Target, the bacterial ascorbate-specific phosphotransferase enzyme IIB component: MLNILCVCGNGMGTSTILKISVKKICDEHNIDAAVESCSFGEALSFITTTDLVLTSPEWAGMLPPSNAVIAETKNLIDTAAVTETLLAAVKEHFPNEIK

Starting design, a 94-residue minibinder: SIAKEELKEQGSKLSALELMKRIRRAWRNGELTMKEIREIVKAYVKKNPQYSDFEEEVLLDLVDLMNFYAKKGRYDAVENYFDQLLTYAKELDQ

The site spans three neighbouring patches of the target: a glycine-rich loop running into the helix that carries G13, T14 and I17, a helical stretch at E58 and W59, and the loop from K74 to I77. From binder helix 4, F54, V58, D61 and L62 cover the first patch, while Y69 rests on target E58. From binder helix 5, Y81 hydrogen-bonds to target E58, and N80, Q84, T87 and Y88 line the third patch.

All structures and effects here come from computational prediction of the complex, and none is measured. Each trial makes one or more swaps in the template, meaning the best design so far.

Trial 1 puts L65D/E91K into the starting design. All told, the variant is predicted to bind the target more strongly. On helix 4, L65 only grazes target W59 and L76, whereas D65 hydrogen-bonds to the backbone and side chain of target N10. On helix 5, E91 skims target I77, whereas K91 lies against it and hydrogen-bonds to its backbone and to target T79. Elsewhere, binder E57 reaches target G13, binder Y69 gains contact with target W59 and a bond to the E58 backbone, and binder D61 loses its bond to target T14. Both swaps turn marginal contacts into polar pairings, so neither can take sole credit. The pair goes into the template.

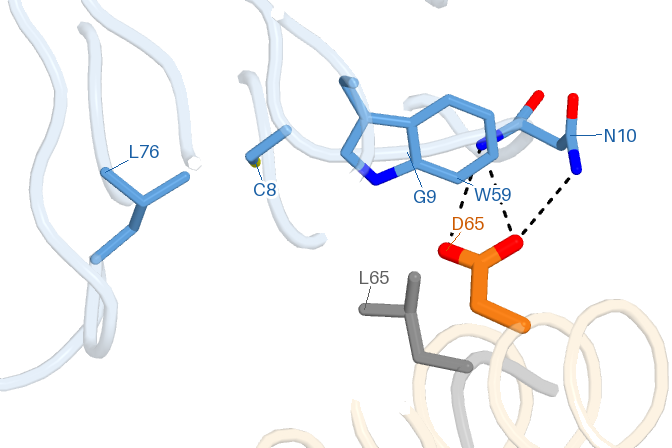
L65D beside target C8, G9, N10, W59 and L76, with the old side chain in gray, the new one in orange and target residues in blue. These views use one predicted model apiece and draw its polar contacts as dashes; a bond that most other predictions lack is treated as absent in the text.

Trial 2 is L62F, on helix 4. Once it is introduced, the design becomes a much weaker binder in the model. L62 sits against target T14, and with phenylalanine there the binder has no reliable placement. Both side chains are hydrophobic, so the likely trouble is the size and shape of the ring. The template keeps L62.

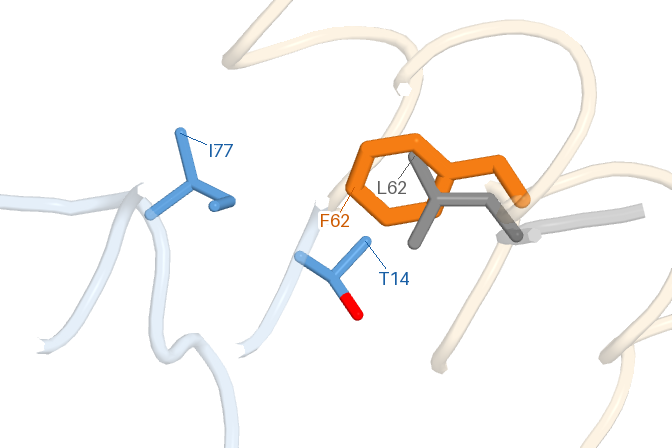
L62F with target T14 and I77.

Trial 3 combines L62E/T87M. In our computational screen, the pair is predicted to weaken binding sharply. In the template, L62 meets target T14, while T87 on helix 5 hydrogen-bonds to target N75 and leans on I77. The variant's pose is too uncertain to read. Glutamate may bury a charge, and methionine lacks threonine's hydroxyl, but the two effects cannot be separated. Both swaps are dropped.

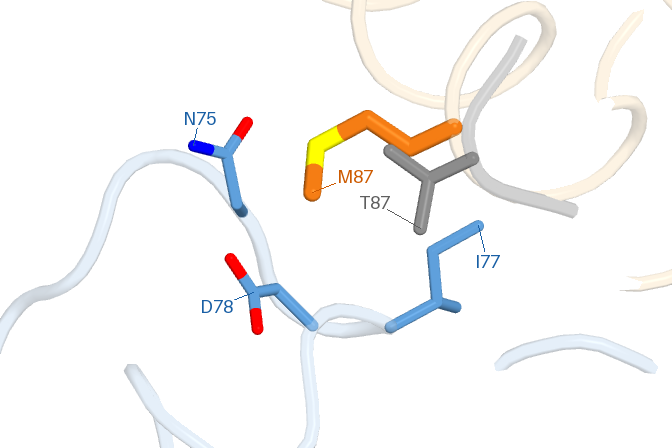
T87M with target N75, I77 and D78.

Trial 4 is L62K. With it applied, predicted binding to the target is greatly reduced. The leucine contact with target T14 gives way to a complex the model cannot settle. An aromatic ring and a positive charge each fare badly here alone, as does a negative charge in a pair, which suggests a snug spot suited to a moderately sized aliphatic group. L62 stays.

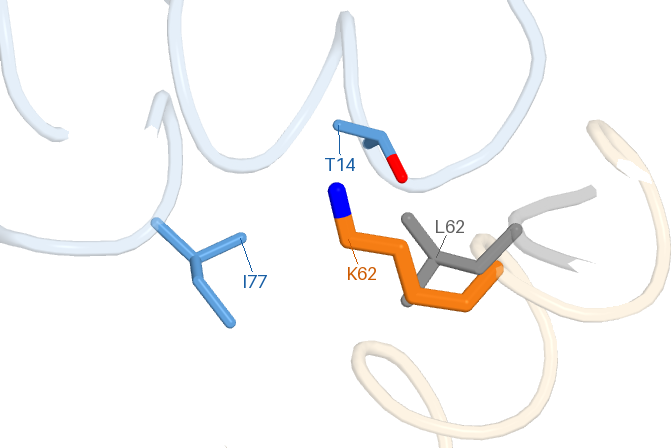
L62K with target T14 and I77.

Trial 5 makes the helix 4 swap D61N. This form of the binder is expected to grip the target far less tightly. D61 touches target G11 and hydrogen-bonds to the backbone of G13, while N61 yields no dependable pose. Backbone NH groups at the start of a helix are a classic place to hold an anion. Since asparagine is nearly the same size as aspartate, the loss probably reflects the missing carboxylate. The template is unchanged.

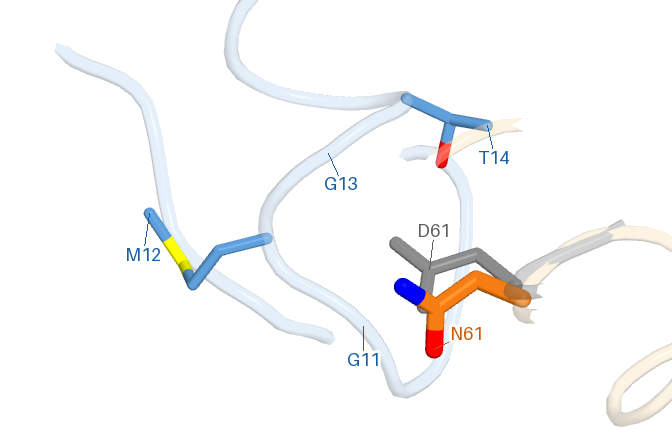
D61N overlaid on the template's pose, with target G11, M12, G13 and T14.

Trial 6 is R24Q, on helix 2. It seems that this swap, when placed in the template, is inconsequential for predicted binding. Neither arginine nor glutamine keeps up any contact with the target, so removing the charge has no evident partner to disturb. It is not carried forward.

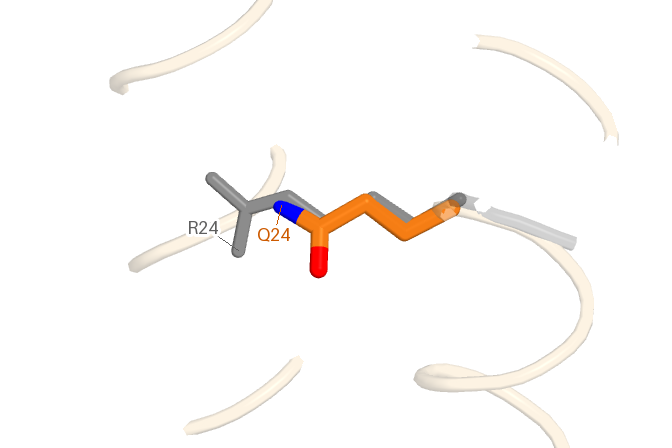
R24Q, with no target residue near enough to draw.

Trial 7 is N80Q, on helix 5. All told, the variant is computed to bind much more weakly. In the template, N80 hydrogen-bonds to target E58. Glutamine offers the same amide one methylene farther out, yet the model finds no convincing way to dock the variant. The extra length may misplace the amide or crowd its neighbours. N80 is retained.

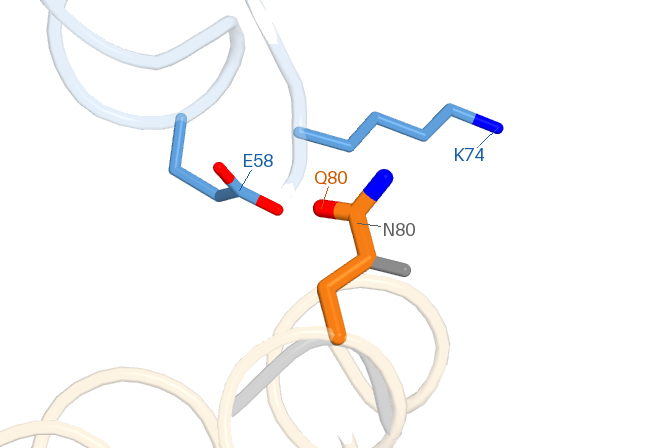
N80Q overlaid on the template's pose, with target E58.

Trial 8 brings V58Q/Y69N to helix 4. Once the pair is introduced, the design becomes a far weaker binder by prediction. Binder V58 fits against target G13 and I17, and binder Y69 covers target E58 and W59 while bonding to the E58 backbone. No trustworthy contacts emerge for the variant. Both swaps trade nonpolar surface for an amide, so either or both could be responsible. Neither is kept.

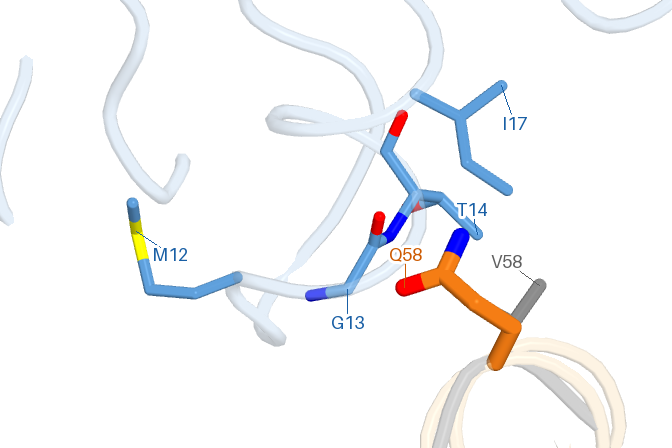
V58Q overlaid on the template's pose, with target M12, G13, T14 and I17.

Trial 9 is F54E, also on helix 4. In our screen, it is predicted to strengthen binding. F54 lies across target G13, T16 and I17, whereas E54 has no persistent contact with the target. The contacts do not explain the gain, though they do suggest that this aromatic packing is dispensable. F54E joins L65D/E91K in the template.

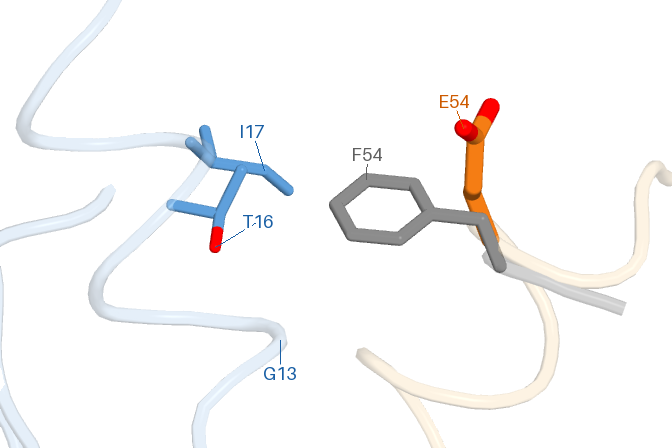
F54E with target G13, T16 and I17.

Trial 10 is Q84H, on helix 5. With it applied, modelled binding is severely reduced. Q84 hydrogen-bonds to the backbone of target K74 and nestles against N75 and I77, while the histidine variant cannot be placed with any certainty. A rigid imidazole probably cannot reproduce the reach and bonding geometry of a flexible amide along this loop. The template keeps Q84.

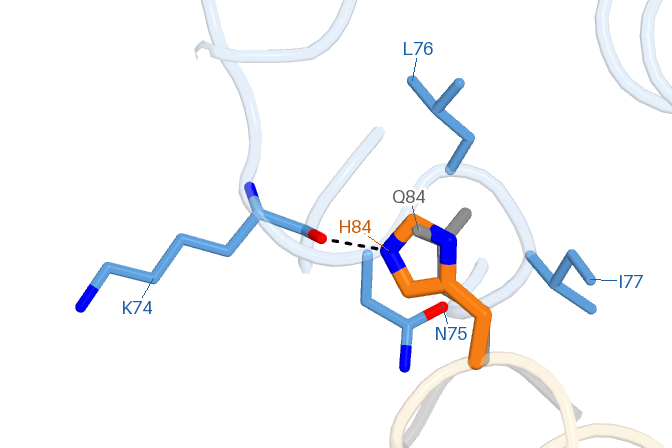
Q84H with target K74, N75, L76 and I77.

Trial 11 makes the helix 5 swap Y88W. This form of the binder is predicted to grip the target much less tightly. Y88 bridges target I17 and I77, linking the helix patch to the loop patch. Tryptophan leaves the complex poorly defined, perhaps because its wider indole does not fit against these isoleucines. Y88 stays.

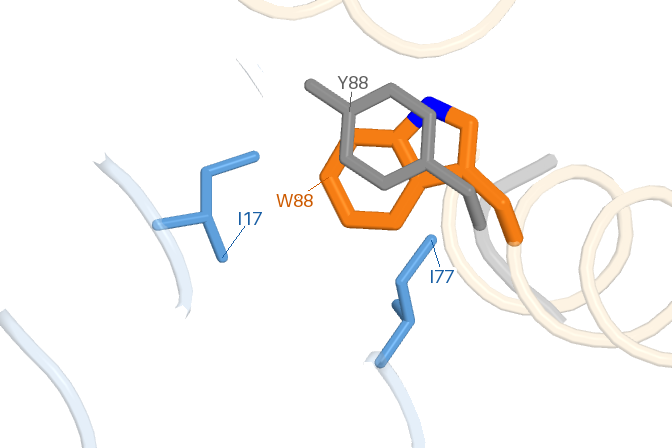
Y88W with target I17 and I77.

Trial 12 is A77Q, again on helix 5. Placed in the template, it seems highly unfavorable to predicted binding. Binder A77 touches target E58 with only a methyl for a side chain, and Q77 gives no credible pose. An alanine in contact implies a close approach, which may leave no room for glutamine. The swap is set aside.

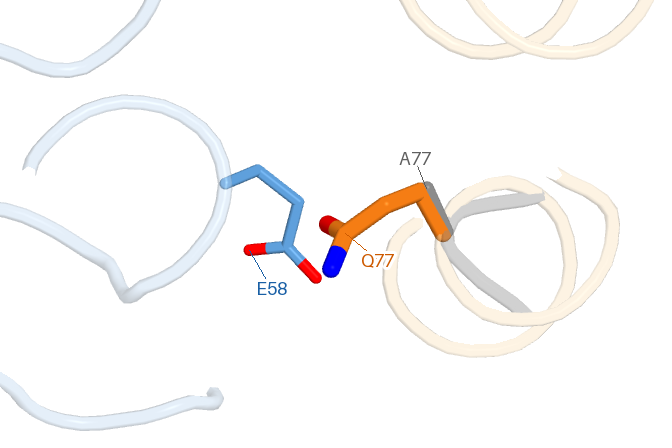
A77Q overlaid on the template's pose, with target E58.

Trial 13 is Y69F, on helix 4. All told, the variant is predicted to bind the target far more strongly. F69 keeps the ring against target E58 and W59 but gives up the hydrogen bond to the E58 backbone. New packing appears between binder E57 and target M12, binder D65 and target G9, and binder Y81 and target E58. Meanwhile, hydrogen bonds from binder N80 to target E58 and from binder Y81 to the target C8 backbone disappear.

One reading is that the ring does the useful work, and that removing the hydroxyl lets the surfaces settle together. The N80 bond also looks expendable, which points toward crowding as the problem with N80Q. Y69F enters the template.

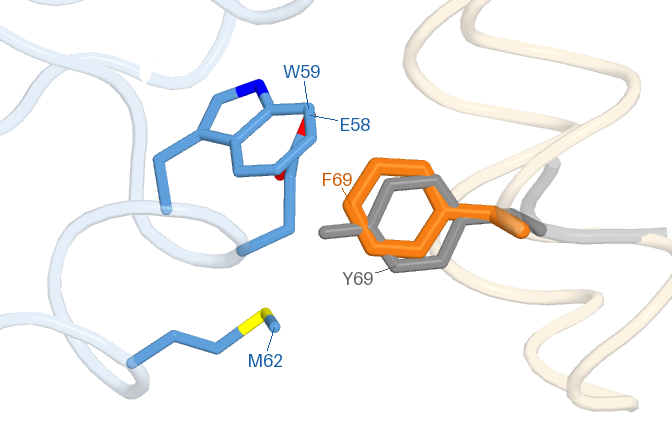
Y69F with target E58, W59 and M62.

Trial 14 combines K4Y/Y81T. Once they are introduced, the modelled binder is neither appreciably tighter nor weaker. Position 4, on helix 1, has no lasting target contact in either form. On helix 5, Y81 presses on target E58 and hydrogen-bonds to W59, whereas T81 only brushes E58. Binder N80 now touches and bonds to target E58, which may compensate. Binder D65 gains contact with target W59 but loses G9 and its bond to the N10 side chain, and binder E57 lets go of target M12. The changes appear to balance, and the template stays as it is.

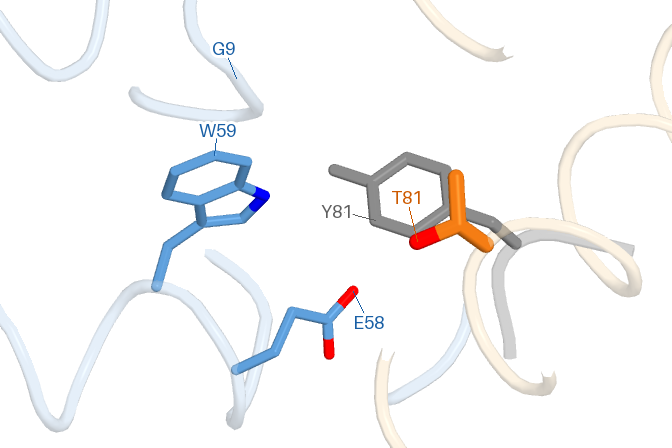
Y81T with target G9, E58 and W59.

Trial 15 is D64N, on helix 4. In our screen, it is predicted to leave binding about unchanged. Aspartate and asparagine both make only glancing contact with target N10. The same swap is very costly at binder D61, so a carboxylate's value seems to depend on having suitable donors within reach. D64 remains.

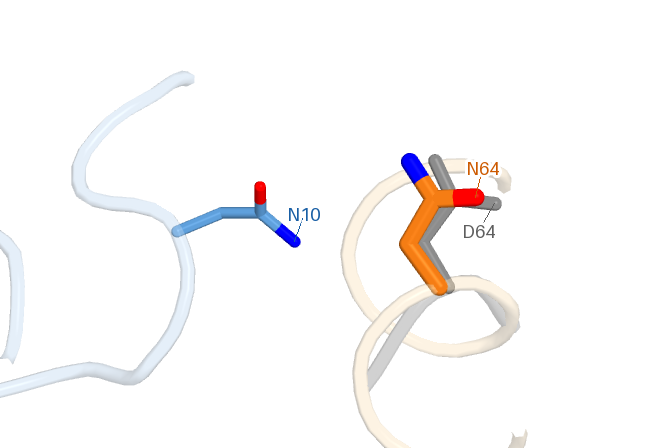
D64N with target N10.

Trial 16 is S12Y, on helix 1. With it applied, binding is expected to be roughly maintained. Neither serine nor tyrosine engages the target consistently, so the added ring presumably has nothing to offer the interface. The swap is not adopted.

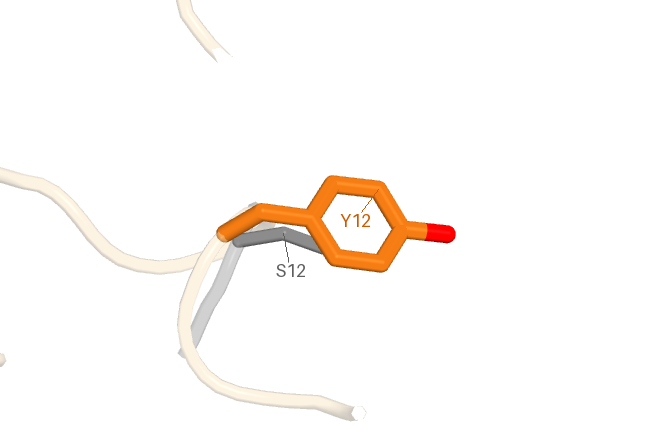
S12Y, with no target residue near enough to draw.

The best design overall carries F54E/L65D/Y69F/E91K. Its interface is confidently modelled, and it is predicted to bind far better than the starting design.

Final sequence: SIAKEELKEQGSKLSALELMKRIRRAWRNGELTMKEIREIVKAYVKKNPQYSDEEEEVLLDLVDDMNFFAKKGRYDAVENYFDQLLTYAKKLDQ

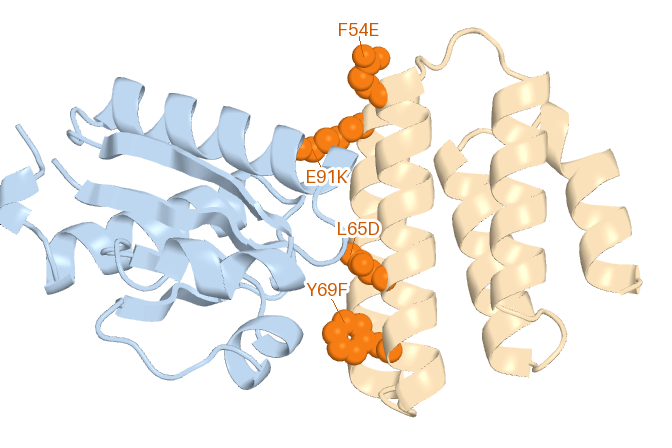
The whole final complex, with the target in pale blue, the binder in pale orange and the side chains of F54E/L65D/Y69F/E91K as orange spheres.

At the target's glycine-rich loop and helix start, the predictions favor short acidic side chains. Binder D61 bonds to the backbone of target G13 and T14 and does not tolerate its neutral amide, while binder D65, tested only together with K91, bonds to target N10. Beside them, aliphatic binder residues V58 and L62 cover target G13, T14 and I17. Against target E58 and W59, the predictions prefer phenylalanine to tyrosine at binder position 69, with small A77 and short N80 nearby. Along the target stretch from K74 to T79, they favor binder side chains that both pack and hydrogen-bond, namely Q84, T87 and K91, with Y88 spanning target I17 and I77. The evidence for binder V58, T87 and K91 comes only from paired swaps.

There appears to be latitude at binder positions 4, 12, 24, 64 and 81, and glutamate is preferred to phenylalanine at 54. The changes to avoid, by these predictions, are charge or an aromatic ring at binder position 62, loss of the carboxylate at 61, and longer or bulkier side chains at 77, 80, 84 and 88, even when the swap looks conservative.